Fitting a minibinder to a nucleotidyltransferase domain from Chlorobiaceae

A phenylalanine stands out at this site, an aromatic ring on a target helix that otherwise offers a little aliphatic surface and several acidic side chains. The target is a polymerase beta nucleotidyltransferase domain-containing protein from Chlorobiaceae, and the binder is a 70-residue helical miniprotein. All structures and binding outcomes here come from a prediction model, and none has been measured.

Target sequence: MHAKDSKNGEIKRLRQYLENRSDVSFAMVFGSFARGKERKGSDLDVAIFFLEDVVPQGFDVLVFEQELSDVAEREVDLVILNSAGIFLRHQIQKCHQMLVLHSKLAYERYRERTMQDYDEYRYLNPEKSYA

Starting binder: SKEINSILGMIMPELGKVFSKKDVREITRAVQKKMDEIAASGVELTVEEILEMLLEVVVEEVEKIIKRNQ

Computed backbone of the complex, before any changes:
């Protein structure tokens, strides 16, 4: 289900760039690229969980998204997982391609929290939680 | 500085309500380039002076975008 890395230099360049960043705990591609359904104009959806004390704020978020876009040579839509909503985190967890995994412990805690948050959402909203 | 980062971080999303994401990226790139030029110059400037210079870049880029879309 993952994009074909041999023809998709965007993901390869992005992985190499993010592997060298010490502020990134883990990072994923999701959306059309993760499903192998990207088109020539498709944006690259990237989700990043940062180390807690170095999450980008304000204008730095825009600069970082621009840097990712430059590296990938394609428009990147950045999601900061540290503050992302329950539904989006759940959707990303269902179908993604891991780019970087600097901390397996952080990822497993994030995954468990995401499952717990979604289970709580479903409990409180049973008629809206068909997924 | 933190003041500059915060103020620009508030302005740029508002531009995103009017301009395309690509246009906002062009403005962001121009602002970052100017910030780098100021840092490389070694000139000591106040926060207000730096912010004024950066906001002038925003205005200039917005004017180019508006003219291009006419």
């Amino acid at each position: 289900m993952h994009a074909k890395d041999s023809k998709n230099g965007e993901i390869k360049r992005l992985r190499q760039y993010l592997e060298n960043r010490s502020d990134v705990s883990f990072a994923m591609v999701f959306g059309s690229f993760a499903r192998g359904k990207e088109r020539k104009g498709s944006d690259l959806d990237v989700a990043i969980f940062f180390l807690e004390d170095v999450v980008p704020q304000g204008f730095d978020v825009l600069v970082f998204e621009q840097e990712l876009s430059d590296v990938a040579e394609r428009e990147v839509d950045l999601v900061i997982l540290n503050s992302a909503g329950i539904f989006l985190r759940h959707q990303i967890q269902k179908c993604h391609q891991m780019l970087v995994l600097h901390s397996k412990l952080a990822y497993e805690r994030y995954r468990e929290r995401t499952m717990q948050d979604y289970d709580e959402y479903r409990y409180l909203n049973p008629e809206k939680s068909y997924a | 500085s933190k003041e500059i980062n915060s103020i620009l971080g508030m302005i740029m999303p508002e531009l995103g309500k009017v301009f395309s994401k690509k246009d906002v990226r062009e403005i962001t790139r121009a602002v970052q380039k100017k910030m780098d030029e100021i840092a490389a110059s070694g000139v000591e400037l106040t926060v207000e002076e730096i912010l004024e210079m950066l906001l002038e870049v925003v205005v200039e880029e917005v004017e180019k975008i508006i003219k291009r879309n006419q």

That ring is the target's Phe59, and the binder initially surrounds it with Asn5, Leu8 and Met12 from helix 1 and Thr28, Val31 and Met35 from helix 2. Further along the site, the binder's Lys21, Arg25 and Arg29 form salt bridges with the target's Asp77, Glu75 and Asp70, respectively. Each round makes substitutions in the incumbent, the best binder so far, and is judged against it.

Round 1 is Asn5→Trp + Arg25→His, and the predicted effect is negative. Asn5 hydrogen-bonds to the target backbone at Gln57, Phe59 and Asp60. Tryptophan still lies against Phe59 and hydrogen-bonds to Asp60, but those backbone bonds go, and the binder's Gln32 and Met35 lose their packing. His25 meanwhile swaps a salt bridge for hydrogen bonds. This round alone cannot divide the blame, and the starting design stays.

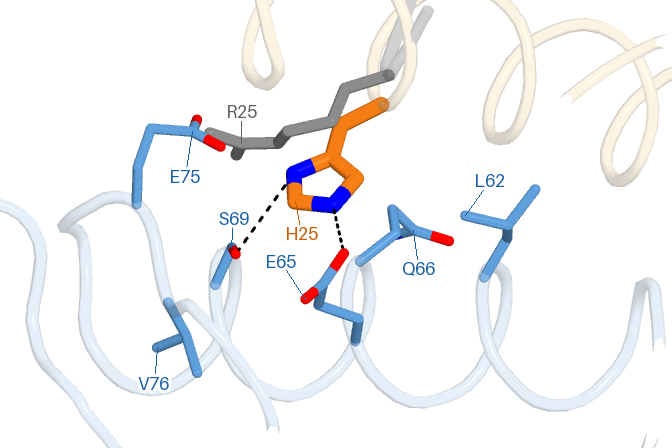
Arg25→His near the target's Glu65, Gln66 and Glu75, with the old side chain gray, the new one orange and target residues blue. The close-ups each come from a single predicted structure, whose polar contacts are dashed; a bond that most other predictions lack is treated as absent in the text.

Round 2 tries Arg25→His alone, and predicted affinity is higher. Arginine packs along the target's Gln66, Ser69 and Glu75 and pairs with the charge of Glu75. Histidine hydrogen-bonds to both Glu65 and Glu75 while resting against Glu65 and Gln66. A compact ring that links the two carboxylates seems to suit this spot better than a long, flexible cation. His25 is carried forward, and the previous loss now points to Trp5.

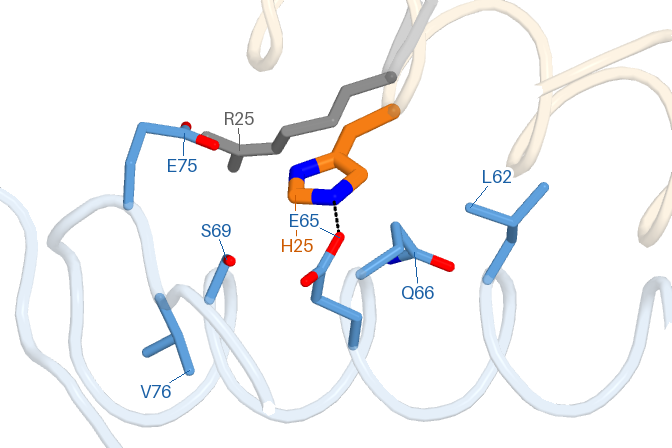
Arg25→His among the target's Glu65, Gln66, Ser69 and Glu75.

With Pro13→Lys in round 3, the design is more likely to bind, by the model. Proline only grazes the target's Leu62, and lysine makes no lasting contact, so the interface does not explain the gain. Proline lacks the amide hydrogen that helices use for backbone bonding, and replacing it may steady helix 1. Lys13 joins the incumbent.

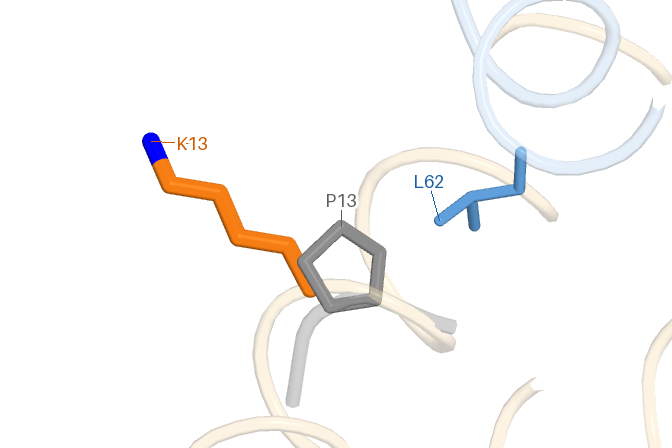
Pro13→Lys beside the target's Leu62.

Round 4, Lys22→Glu + Gln32→Glu, is predicted to destabilize the complex. Position 22 still lies against the target's Glu75, but now brings a like charge close to it. Position 32 goes from packing on the target's Val63 to only brushing Val63 and Gln66. Adding carboxylates opposite an acidic surface is a plausible cause, though either could be responsible. Neither is kept.

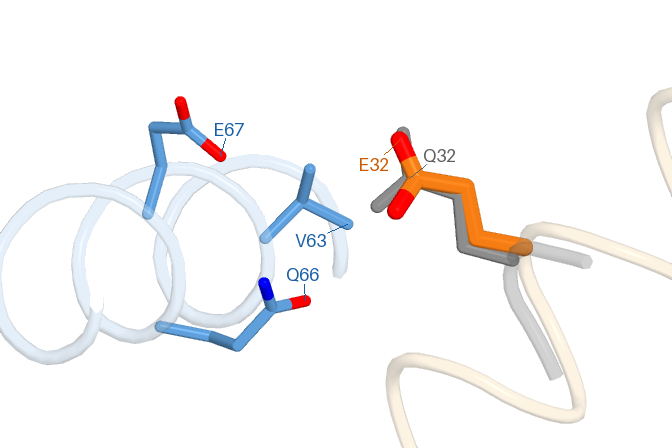
Gln32→Glu near the target's Val63, Gln66 and Glu67.

Round 5 brings Asn5→Tyr + His25→Ile, and predicted affinity is far lower. The model cannot place this binder reliably, so there are no new contacts to read. Tyrosine removes the small amide that grips the target backbone around Phe59, and isoleucine has no polar group to offer Glu65 or Glu75. Disturbing both ends of the interface probably explains the size of the drop, and the pair is discarded.

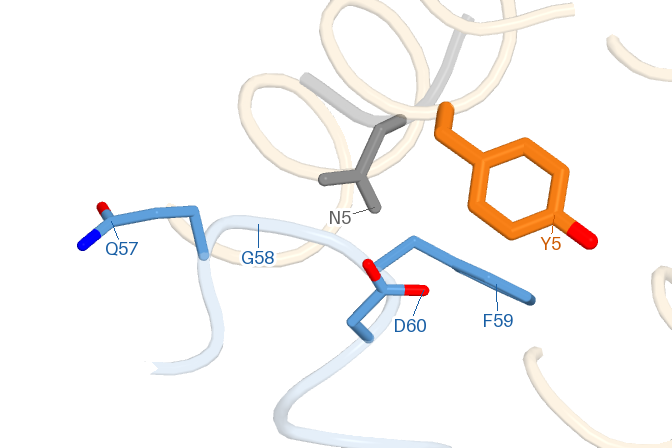
Asn5→Tyr by the target's Gln57, Gly58, Phe59 and Asp60.

Val43→Ile, in round 6, leaves predicted affinity essentially unchanged. This binder loop position makes no sustained contact with the target as either residue, so an extra methylene has little to act on. The incumbent keeps valine.

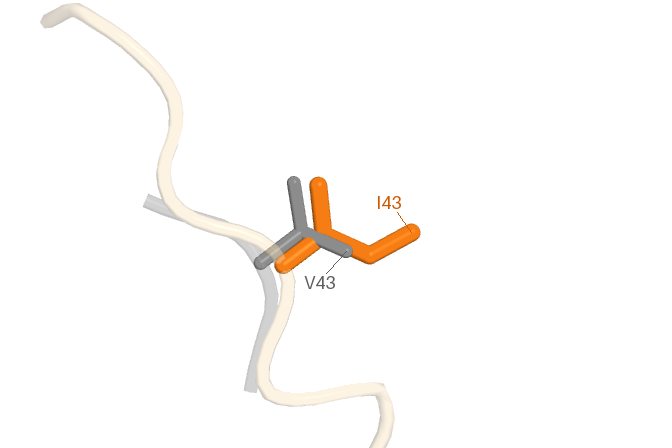
Val43→Ile, with no target residue close enough to be drawn.

In round 7, Lys21→Phe + Arg29→Lys has a strongly negative predicted effect. In the incumbent, Lys21 forms salt bridges with the target's Glu65 and Asp77, whereas phenylalanine only packs on Glu75. Lys29 preserves the salt bridge to the target's Asp70 but loses arginine's packing on Gln66. Elsewhere, the binder's His25 lets go of Glu65, and Asn5 trades its bonds to the Gln57 and Asp60 backbone for another hydrogen bond to Asp60. Such scattered changes suggest that the whole binder shifts. Both substitutions are dropped.

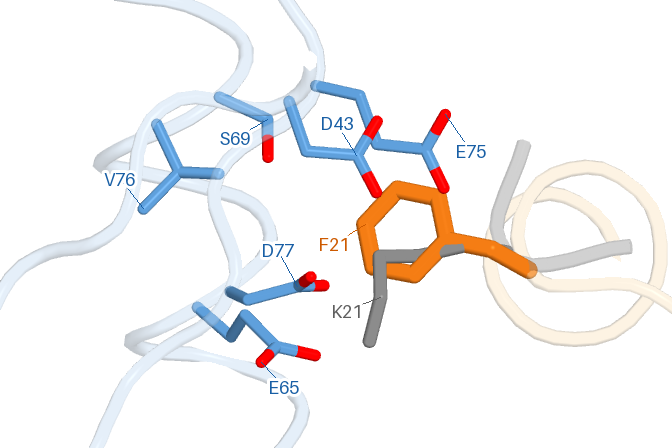
Lys21→Phe near the target's Glu65, Glu75 and Asp77.

Round 8 pairs Gly9→Gln + Arg29→Ile, making the design much less likely to bind, by the model. No trustworthy arrangement of the complex emerges. Gly9 sits just within reach of the target's Gly58 and Phe59, where a side chain might not fit, and isoleucine cannot replace the salt bridge from Arg29 to the target's Asp70. Either might be enough, and the incumbent stands.

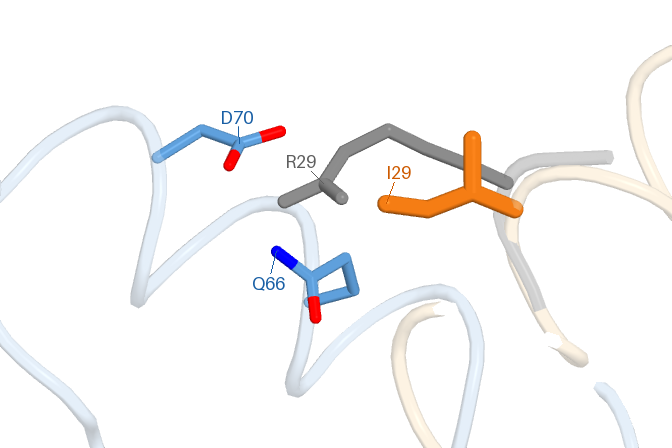
Arg29→Ile opposite the target's Gln66 and Asp70.

For round 9, Lys21→Met + Val24→Ser, predicted affinity is lower. Methionine gives up the salt bridges to the target's Glu65 and Asp77 and simply rests on Asp77. Serine loses valine's faint contact with the target's Leu62. The pair seems to return too little for what it removes, so it is set aside.

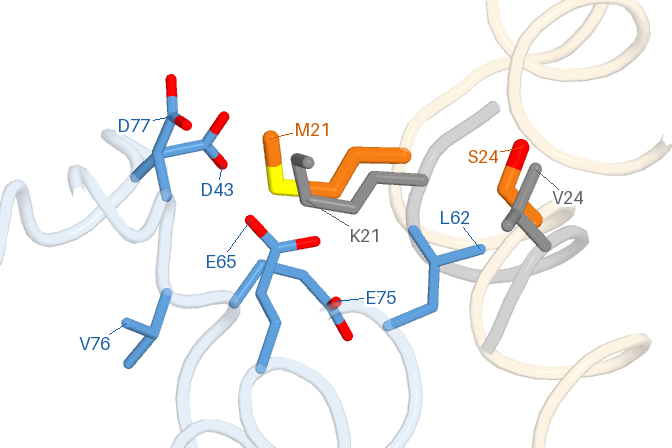
Lys21→Met + Val24→Ser near the target's Leu62, Glu65 and Asp77.

Round 10, Lys21→Leu + Thr28→Val, is predicted to stabilize the complex. Leucine also forfeits the salt bridges, but it packs across the target's Asp43, Glu75 and Asp77, a broader fit than phenylalanine or methionine achieves. Valine has threonine's shape with a methyl in place of the hydroxyl, which should suit the target's nonpolar Phe59, Leu62 and Val63. It keeps those contacts and adds Gln66. The credit cannot be split, but the gain shows that a charge at position 21 is dispensable here. Both enter the incumbent.

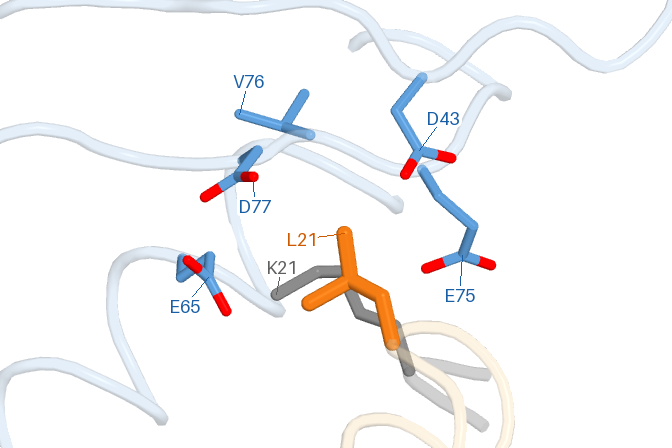
Lys21→Leu against the target's Asp43, Glu75 and Asp77.

Round 11 tests Lys22→Arg + Arg29→Phe, and the predicted effect is negative. Arg22 packs on the target's Glu75 just as lysine does. Phe29 keeps the contact with the target's Gln66 but cannot pair with Asp70, and the binder's Val28 slips off Gln66. Position 29 looks the likelier cause, although it is not isolated. Neither substitution survives.

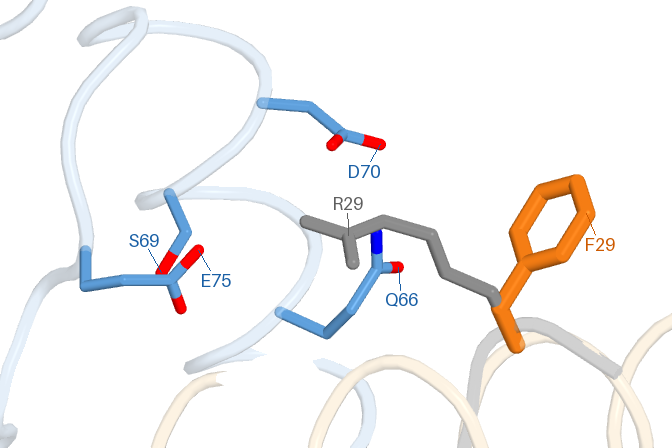
Arg29→Phe near the target's Gln66, Ser69 and Asp70.

In round 12, Met35→Gln + Val59→Ala makes no appreciable difference to predicted binding. Methionine packs on the target's Phe59, while glutamine scarcely reaches it. The binder's own position 59, on helix 3, stays clear of the target either way. The Met35 contact may therefore be a peripheral one, but with nothing gained the incumbent remains.

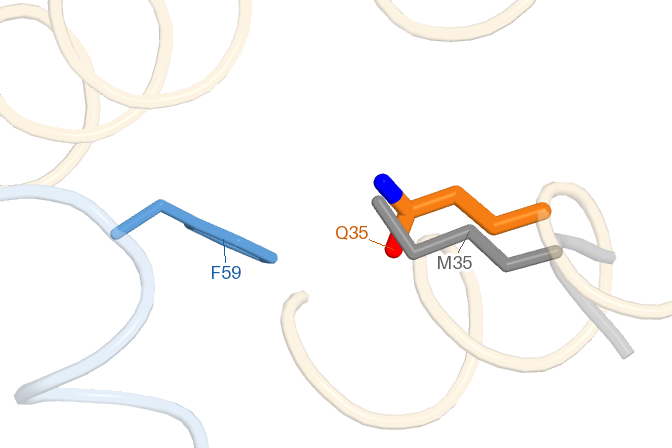
Met35→Gln beside the target's Phe59.

Gly9→Val + Arg29→Lys follows in round 13, with far lower predicted affinity. The model finds no convincing way to dock this variant. A branched side chain at position 9 could crowd the target's Gly58 and Phe59, consistent with the glutamine result. However, both Gly9 variants also replace Arg29, and Lys29 appears in the large loss of round 7, so the case for glycine is only suggestive. The pair is rejected.

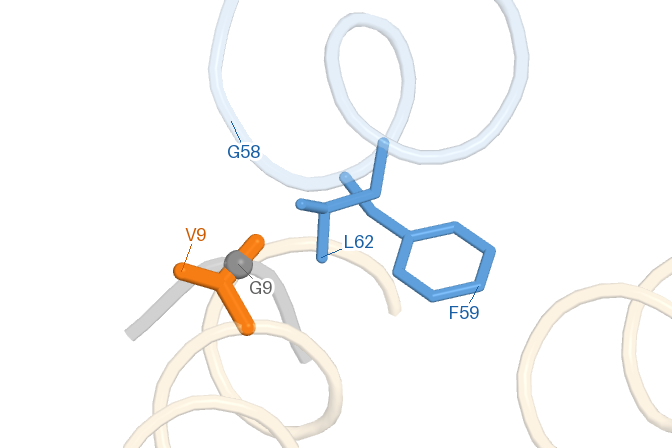
Gly9→Val next to the target's Gly58, Phe59 and Leu62.

Round 14, Val28→Ala + Arg29→Gln, is predicted to destabilize the complex severely. The binder's placement is too uncertain to give contacts. Alanine is probably too small to cover the target's Phe59, Leu62, Val63 and Gln66 as valine does, and glutamine has no charge for Asp70. The incumbent keeps Val28 and Arg29.

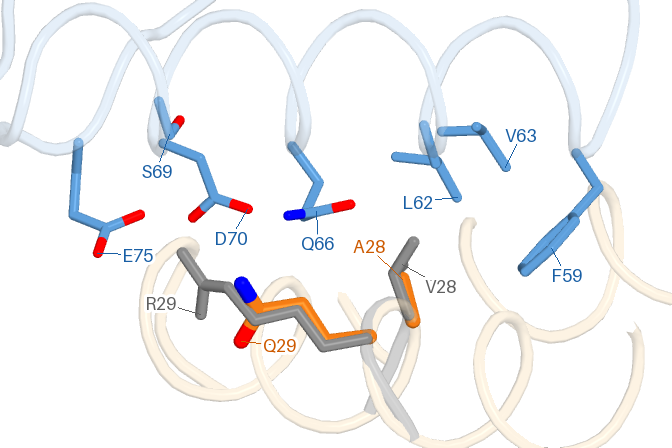
Val28→Ala + Arg29→Gln, laid onto the earlier design's pose, near the target's Phe59, Val63, Gln66 and Asp70.

Round 15 introduces Asn5→Arg + Gln32→Ile, and this design is far less likely to bind, by the model. Arginine gains a salt bridge to the target's Asp60 but loses asparagine's backbone hydrogen bonds and its packing on Gly58 and Phe59. Ile32 still meets the target's Val63, while the binder's Met35 comes away from Phe59. As with tryptophan, a bond to Asp60 seems a poor exchange for a close fit to the backbone. Neither is retained.

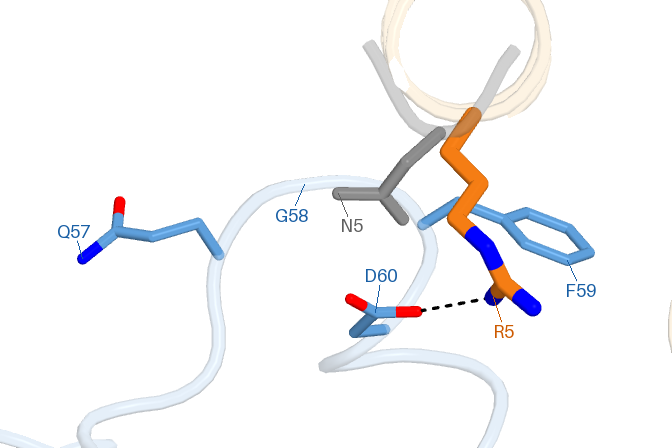
Asn5→Arg near the target's Gln57, Gly58, Phe59 and Asp60.

In round 16, the predicted effect of Asn5→Asp + Val28→Arg is strongly negative. The model again settles on no dependable binding mode. Aspartate matches asparagine in size, but its side chain cannot donate hydrogen bonds and brings negative charge near the target's Asp60. Arginine puts a long, charged group where valine fits against the target's Phe59, Leu62 and Val63. Both are plausible liabilities, and both are discarded.

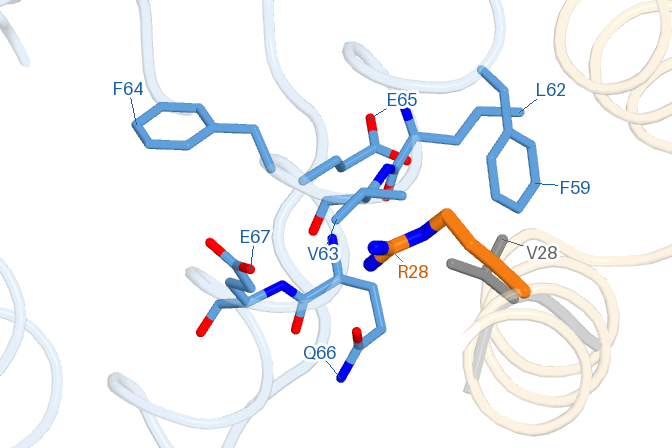
Val28→Arg, laid onto the earlier design's pose, by the target's Phe59, Leu62, Val63 and Gln66.

With Gln32→Lys + Glu61→Gln in round 17, predicted affinity is higher. Lysine packs on the target's Val63 as glutamine does, and position 61 on the binder's helix 3 has no stable contact before or after, so the contacts leave the gain unexplained. Both substitutions make the binder less negative, which may help near an acidic surface and would fit the opposite result in round 4. They are carried forward together.

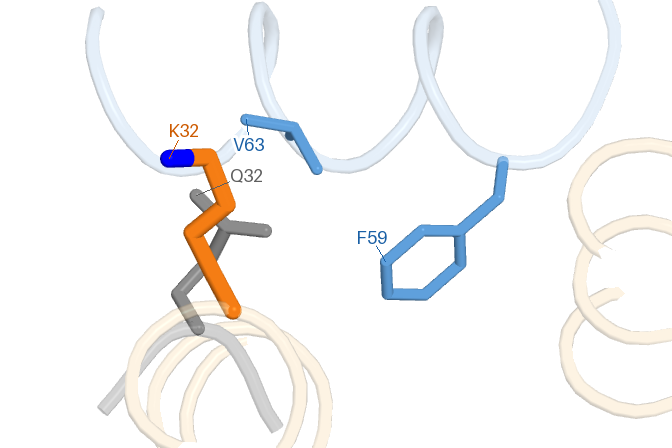
Gln32→Lys near the target's Phe59 and Val63.

Round 18 is His25→Ser, and it is predicted to destabilize the complex sharply. By now His25 hydrogen-bonds to the target's Glu65, Ser69 and Glu75, while serine bonds only to Gln66. The binder's Leu21 also comes off Asp43 and Asp77, and Lys22 off Glu75, which a new bond from Asn5 to Asp60 does not make up for. Position 25 apparently needs reach as well as polarity to hold this end of helix 2 against the target. Histidine stays.

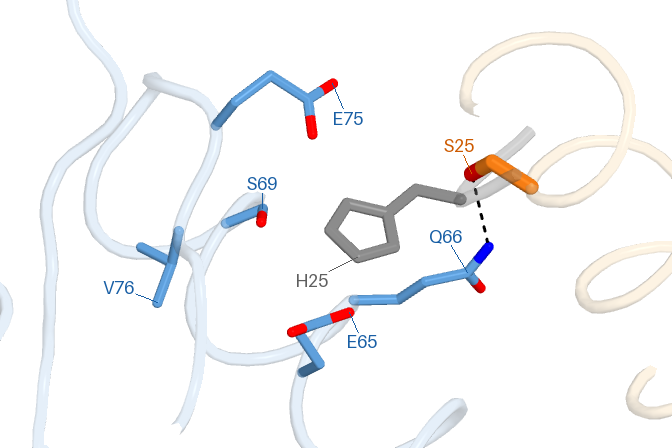
His25→Ser among the target's Glu65, Gln66, Ser69 and Glu75.

The best design overall is the round 17 incumbent, carrying Pro13→Lys + Lys21→Leu + Arg25→His + Thr28→Val + Gln32→Lys + Glu61→Gln. Its predicted binding is far better than that of the starting design, and the model is confident about its interface.

Final binder: SKEINSILGMIMKELGKVFSLKDVHEIVRAVKKKMDEIAASGVELTVEEILEMLLEVVVEQVEKIIKRNQ

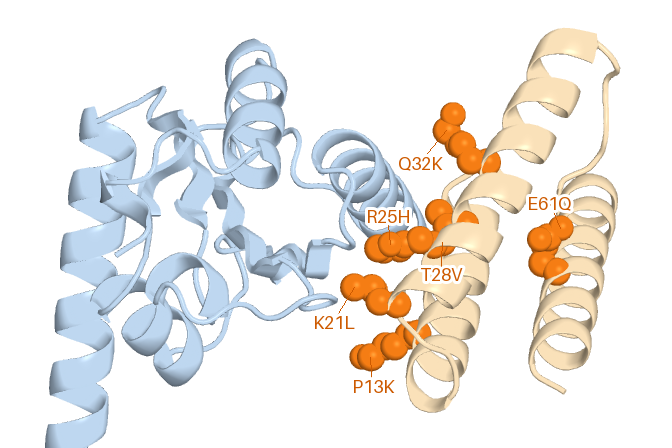
The whole final complex, with the target pale blue, the binder pale orange and side chains that differ from the start as orange spheres.

Around the target's Phe59, Leu62 and Val63, the predictions favor a close nonpolar fit, with valine at binder position 28 supported by Leu8, Met12 and Val31, while Met35 seems more negotiable. They favor asparagine at position 5 to hydrogen-bond to the neighboring target backbone, and possibly glycine at 9 to leave room. On the polar side, they favor histidine at 25 between the target's Glu65 and Glu75, arginine at 29 to reach Asp70 while packing on Gln66, and leucine at 21 across Asp43, Glu75 and Asp77. Lysines at 13, 22 and 32 complete the preferred design.

The predictions argue against bulky or charged residues at position 5, a much smaller or larger one at 28, a short or nonpolar one at 25, any tested replacement of Arg29, and added acids facing the target. Most of these preferences come from paired substitutions, so the firmest evidence is for histidine at 25, for lysine over proline at 13, and against tryptophan at 5.